Engineer: What surface does this nanobody cover on its target, the anti-sigma factor antagonist from Actinosynnema?

Target: MDGQTGAVTRESDGVLITRITGEVDAASTDPIRAEVLDQLDQATGALVLDLREVVFFGSSGISLLAESYARAQRRGLALAVVADQRAVLRPLQVTGMADSLLIKPTLDEAVEAVRAQARQG

Starting binder: QVQLVESGGGLVQPGGRLRLSCAASGFTGKPIIMQWYRQSPGTERELVAAILLRVGDPDYGDSVKGRFTISRDNAKTTVYLEMNSLKPEDTATYYCSALVRLDIYWGRGTQVTVSS

Predicted starting complex, target first:
Amino acid sequence: MDGQTGAVTRESDGVLITRITGEVDAASTDPIRAEVLDQLDQATGALVLDLREVVFFGSSGISLLAESYARAQRRGLALAVVADQRAVLRPLQVTGMADSLLIKPTLDEAVEAVRAQARQG
Amino acid sequence: QVQLVESGGGLVQPGGRLRLSCAASGFTGKPIIMQWYRQSPGTERELVAAILLRVGDPDYGDSVKGRFTISRDNAKTTVYLEMNSLKPEDTATYYCSALVRLDIYWGRGTQVTVSS
Repeated sequence: MDGQTGAVTRESDGVLITRITGEVDAASTDPIRAEVLDQLDQATGALVLDLREVVFFGSSGISLLAESYARAQRRGLALAVVADQRAVLRPLQVTGMADSLLIKPTLDEAVEAVRAQARQG
Repeated sequence: QVQLVESGGGLVQPGGRLRLSCAASGFTGKPIIMQWYRQSPGTERELVAAILLRVGDPDYGDSVKGRFTISRDNAKTTVYLEMNSLKPEDTATYYCSALVRLDIYWGRGTQVTVSS
């Protein structure tokens, strides 16, 4: 595959992990949004959005994270974001969203964080 | 009290142009992002265009790139969608959306019909 944009969800030890790959912009976001929101509707405790393979993250990606957060809150789900690269972190910092989201640099940390949050909640 | 009001829709011939407006009011905070979605009967909503209000960076869906322009007037908390070279497949209800902190708000929509 030529590194195409998309979203794929798997389950690991009771946590749903949706990995988003490629460029997240208005041209690509509709199917990504559909997958993420569908998984949030099916999740029972937590969802992790793994953005480490995202190479561009525009305003539509930021809106997706906000929508995901709102959906998670309404359903009582823990939500974490995995990101360690400027392509994702900078847009989140510029918009002020980074302070509102549970962001971890590695998958393991994100999974542990959502498991801890789900147990308390 | 929070409102998003779309306007500017109408009936236009193929190749024509329209300018949509979305005015946001009643918010305690300023929107971070404003967006245009569209939806035809029997289909899912499609993201048309988005703009980061603070910096003005626009973003467009593939089907409208080069034909539509999103712009902002931050003093009025208003965004516009300039729609050029309109095609019958652009026929839809166009919805404005705004992100304020982590809350997403939607307008009621304005109808655009492109027909000869």

Analyst: A mostly helical patch and its neighbouring loops. The binder's CDR1 and CDR2 meet target S59, I62, S63, V94 and T95, while CDR3 covers target A66, E67, Y69, M97 and S100. CDR2 and the framework also reach the loop around target A26. Numbering runs sequentially along each chain, without an antibody scheme. All the complexes are models, and every binding outcome is a prediction drawn from them.

Engineer: Do the CDR3 replacements L99V, L102W and I104T together reduce affinity?

Analyst: Yes, predicted affinity falls. All three original side chains rest on target A66, with binder L102 also against target Y69, M97 and S100. The variant cannot be placed reliably, so its contacts and the replacement responsible are unknown. The starting design remains our baseline.

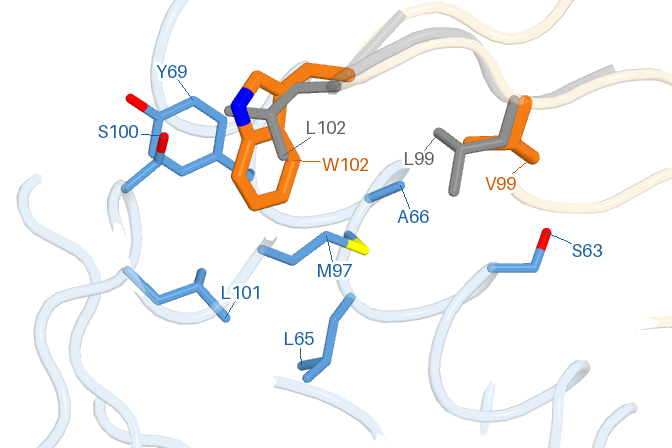
L102W and L99V near target A66, Y69 and M97, with old side chains gray, new ones orange and target residues blue. These views use one predicted model apiece and draw its polar contacts as dashes; a bond that most other predictions lack is treated as absent in the text.

Engineer: Compare I104R with the baseline: which binds more tightly?

Analyst: Neither; they look equivalent in the predictions. Arginine trades packing on target A66 and E67 for a hydrogen bond to target S63, and binder L47 leaves target T29. The gain and losses may cancel, and isoleucine stays.

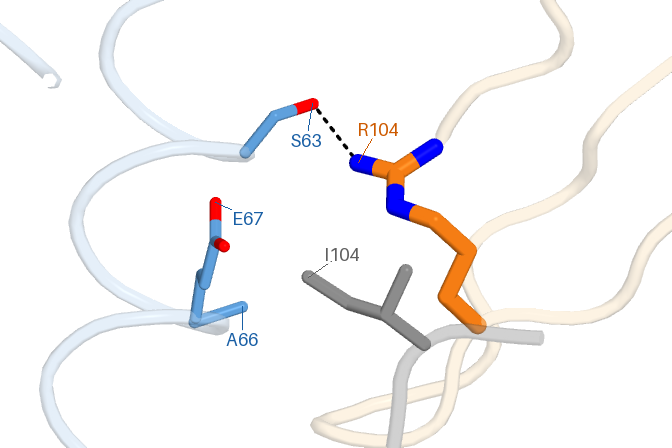
I104R beside target S63, A66 and E67.

Engineer: What follows from I33R in CDR1 with R54G in CDR2?

Analyst: Decline, predicted to be large. In the baseline, binder I33 lies against target S59 and I62, and binder R54 hydrogen-bonds to the backbone of target V94. No dependable pose emerges to show what takes their place. Both replacements are dropped.

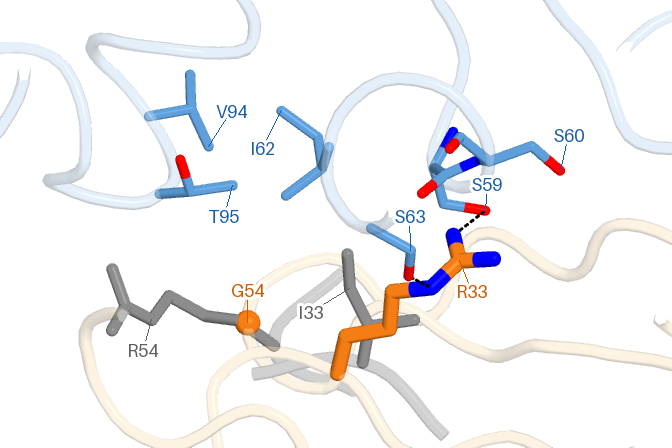
I33R and R54G with target S59, I62 and V94.

Engineer: Is R54H alone worse than the baseline?

Analyst: No, it is predicted to be equivalent. Histidine loses the bond to target V94 and finds no lasting contact, which suggests that bond is dispensable. The baseline stands.

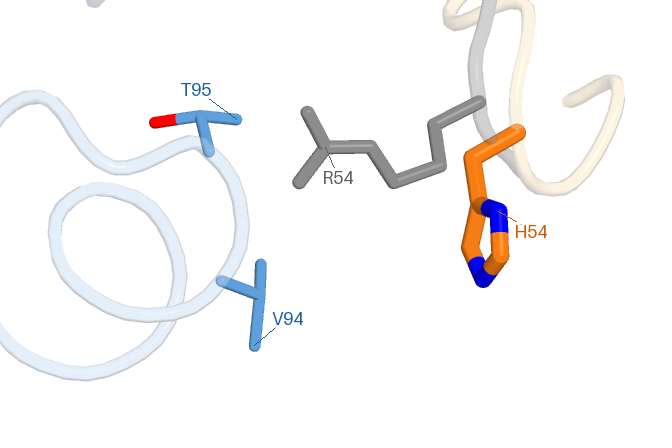
R54H near target V94 and T95.

Engineer: Does I104F reduce affinity?

Analyst: No, it raises predicted affinity and enters the baseline. Phenylalanine keeps the packing on target A66 and E67 and extends it to S63. A broad ring plausibly covers these small helix residues better, outweighing the loss of binder Q35's hydrogen bond to target S63 and binder L47's contact with target T29.

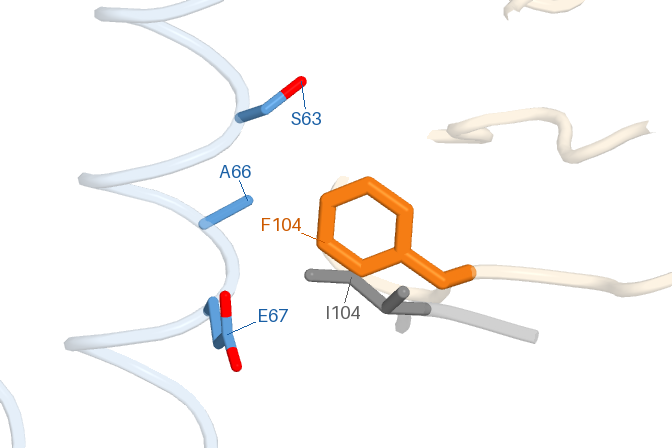
I104F beside target S63, A66 and E67.

Engineer: Which binds more tightly, the CDR3 variant R101G or the baseline?

Analyst: Neither, as modelled. Arginine only grazes target M97 and S100, and glycine still brushes M97, so there seems little to lose. Arginine stays.

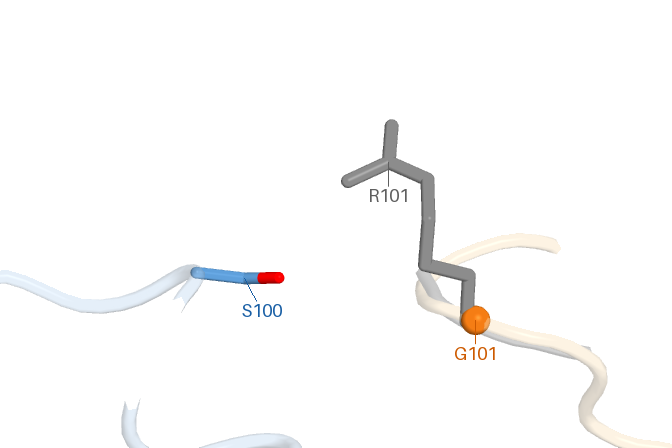
R101G near target S100.

Engineer: How would you sum up L52I, in CDR2?

Analyst: A predicted improvement, and it is carried forward. Both side chains sit against target S59, while binder R54 gains packing on target V94. Branching nearer the backbone may settle the loop differently, but the contacts explain little.

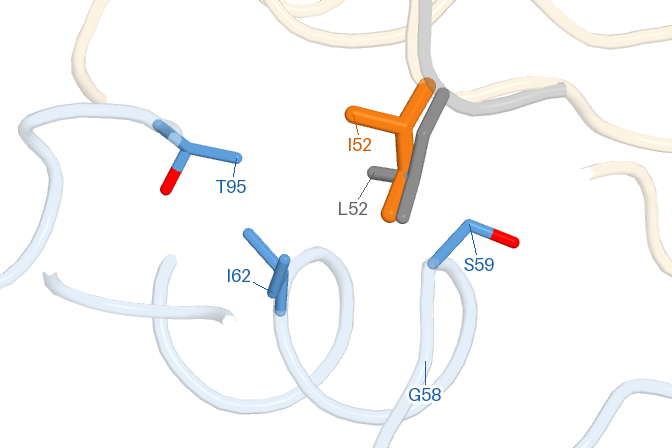
L52I among target G58, S59, I62 and T95.

Engineer: Is the variant with D57E in CDR2 and L102F in CDR3 worse at binding?

Analyst: No, it is predicted to be better, and both join the baseline. Phenylalanine adds target M97 to the A66, Y69 and S100 that leucine covers in the preceding design. The longer glutamate skims target F56 and G58, where aspartate has no stable contact. Binder I52 gains target I62, and binder D59 loses a hydrogen bond to target S60. The ring may suit this largely nonpolar patch, but neither replacement is tested alone.

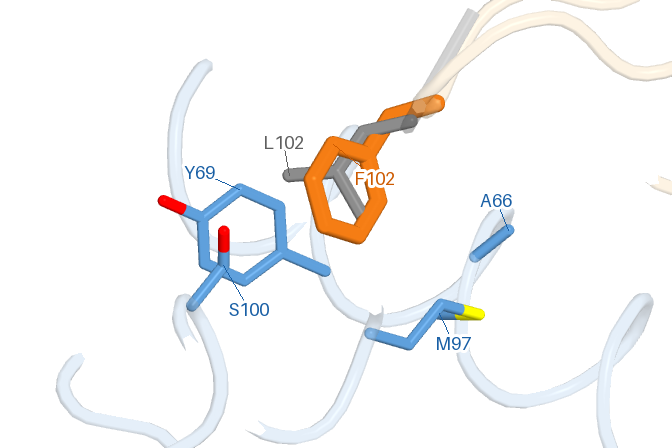
L102F with target A66, Y69, M97 and S100.

Engineer: Do A50I, R54D and D59S, all in CDR2, reduce affinity?

Analyst: Yes, sharply in the prediction, so none is kept. The binder adopts a different pose. Its residue 50 moves from beside target S59 onto G96 and M97, and its residue 54 from target V94 to the edge of R74. Its residue 59 gives up packing on target D25 and A26 and a hydrogen bond to the A26 backbone, landing on target D99. Added bulk or the lost anchor could be responsible.

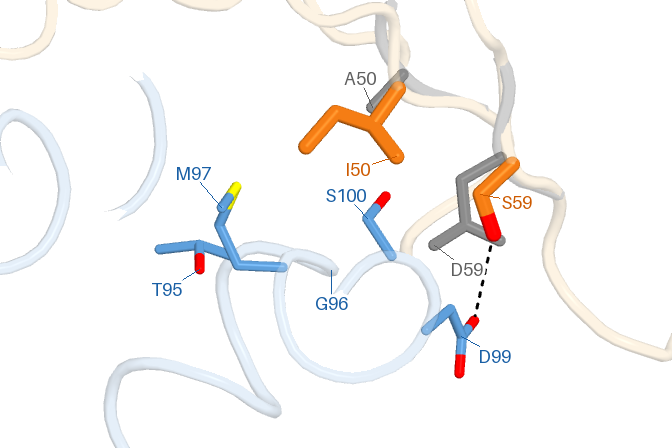
D59S and A50I near target G96, M97 and D99, with the old binder laid onto the new pose.

Engineer: Between V55I in CDR2 and the baseline, which binds more tightly?

Analyst: They are expected to bind alike. Valine just reaches target V94, and isoleucine's extra carbon finds no consistent partner. Valine stays.

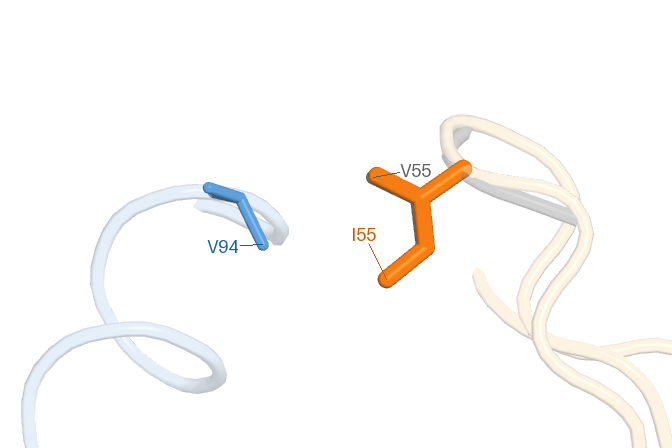
V55I near target V94.

Engineer: What is the effect of I32S in CDR1?

Analyst: None, by prediction. Serine contacts target T95 as isoleucine does, although binder I52 slips off target I62. Hydrophobic bulk appears unnecessary here. The baseline is unchanged.

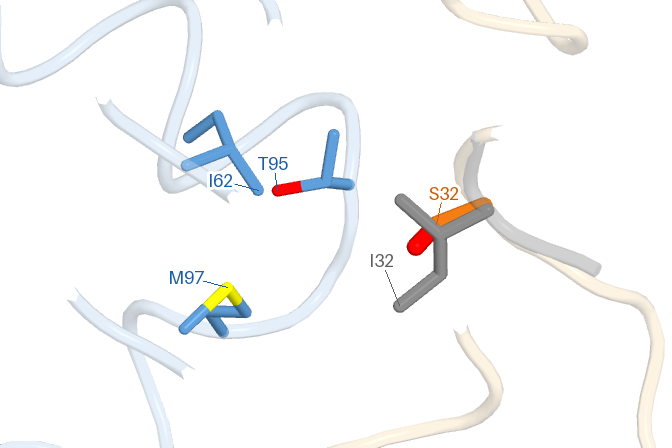
I32S with target I62, T95 and M97.

Engineer: Is I32Y worse than the baseline?

Analyst: Yes, its computed binding is weaker, and it is set aside. Tyrosine keeps target T95 and adds M97, so the contacts do not explain the decline. Perhaps the rigid ring fits awkwardly.

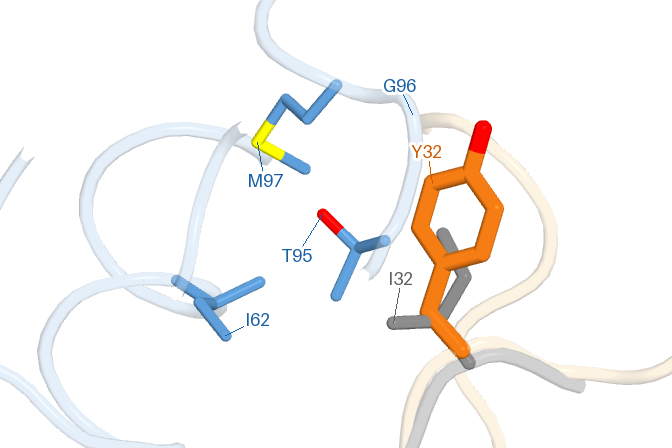
I32Y with target T95, G96 and M97.

Engineer: Do G29S and I32R in CDR1, with R54A in CDR2, reduce affinity?

Analyst: No, predicted affinity rises, and all three enter the baseline. Where isoleucine simply rests on target T95, arginine hydrogen-bonds to the backbone of T95 and G96 and lies against M97. Its long, donor-rich side chain may suit exposed carbonyls at a helix end. Binder A54 gives up the bond to target V94, which binder V55 now packs against, and binder I52 loses target I62. Binder residue 29 has no persistent contact either way. The credit belongs to the set.

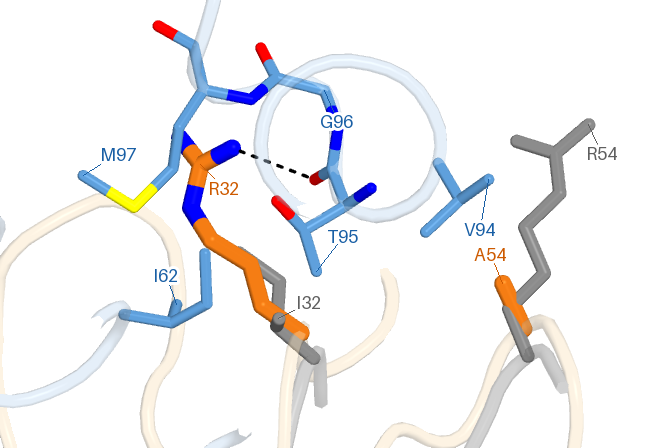
I32R and R54A with target V94, T95, G96 and M97.

Engineer: Compare F102Q with the baseline: which holds the target more tightly?

Analyst: The baseline, by a wide predicted margin, so phenylalanine stays. Glutamine retains target Y69 and S100 and even hydrogen-bonds to S100, but loses A66 and M97. A polar bond apparently cannot repay that nonpolar packing.

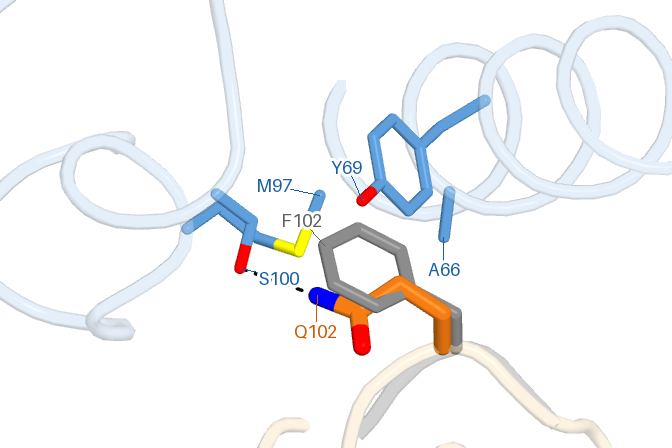
F102Q with target A66, Y69, M97 and S100.

Engineer: What is the short verdict on R32E, I33L and F102L together?

Analyst: A steep predicted decline, and none is kept. Both leucines preserve their predecessors' contacts. Glutamate only rests on target T95, losing M97 and both backbone bonds, though binder D59 regains its bond to target S60. A carboxylate cannot donate hydrogen bonds to carbonyls, which makes R32E a suspect, but the leucines may also fit less well.

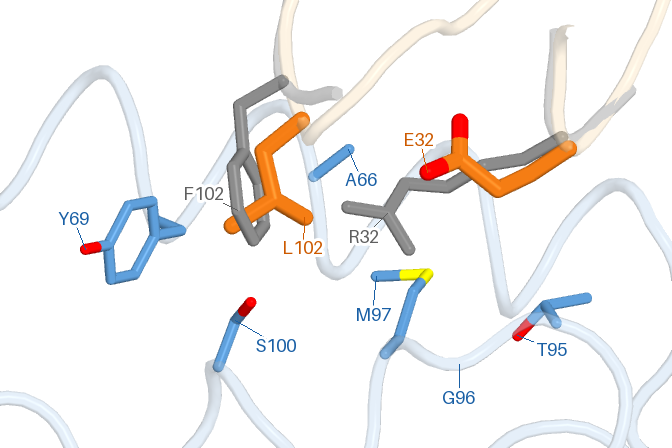
F102L and R32E with target A66, Y69, T95, G96 and M97.

Engineer: Is I52G worse at binding than the baseline?

Analyst: Yes, far worse as modelled, so isoleucine stays. Side-chain packing on target S59 gives way to a hydrogen bond from glycine's backbone. Binder A50 gains target S59 and S60, and binder E57 forms a backbone bond with target S59. However, binder R32 loses its bond to target G96, and binder D59 its packing on target A26. The loop may shift to fill the gap, disturbing contacts on either side.

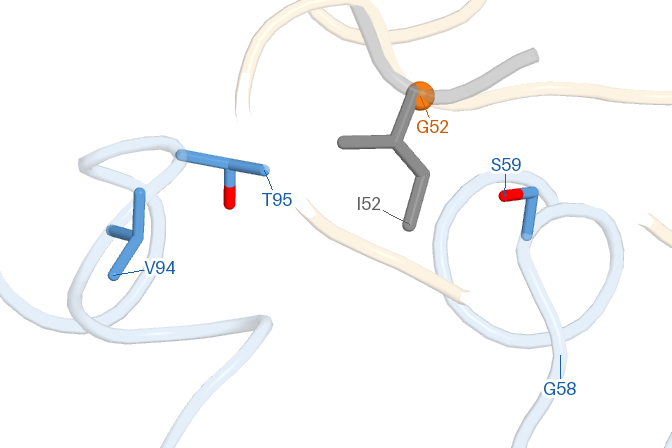
I52G with target G58, S59, V94 and T95.

Engineer: Which design is best overall?

Analyst: The one carrying G29S, I32R, L52I, R54A, D57E, L102F and I104F. It is predicted to bind far better than the start, with a confidently modelled interface.

Final binder: QVQLVESGGGLVQPGGRLRLSCAASGFTSKPRIMQWYRQSPGTERELVAAIILAVGEPDYGDSVKGRFTISRDNAKTTVYLEMNSLKPEDTATYYCSALVRFDFYWGRGTQVTVSS

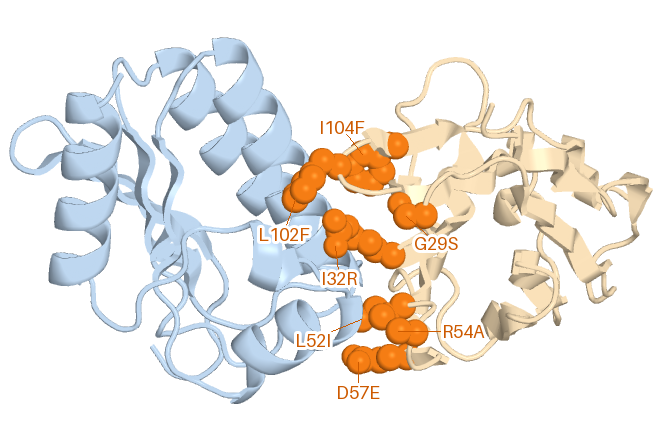
The whole final complex, with the target pale blue, the binder pale orange and side chains that differ from the start as orange spheres.

Engineer: What does this target want from a binder?

Analyst: The predictions favor phenylalanine at binder 104, over target S63, A66 and E67, and at binder 102, against target A66, Y69, M97 and S100. They favor isoleucine at binder 52, on target S59. Arginine at binder 32 appears to suit the backbone of target T95 and G96, though that evidence comes from combined replacements. Nonpolar I33 and L99 and hydrogen-bonding D59 also carry the binder's interface, but none is tested alone. Binder positions 54, 55 and 101 tolerate the single replacements tried.

The predictions argue against glutamine at binder 102, glycine at 52 and tyrosine at 32, and more tentatively against glutamate at 32, arginine at 33, or the joint changes tried at 50, 54 and 59 and at 99, 102 and 104. On this surface, an added hydrogen bond does not appear to beat well-fitted nonpolar packing.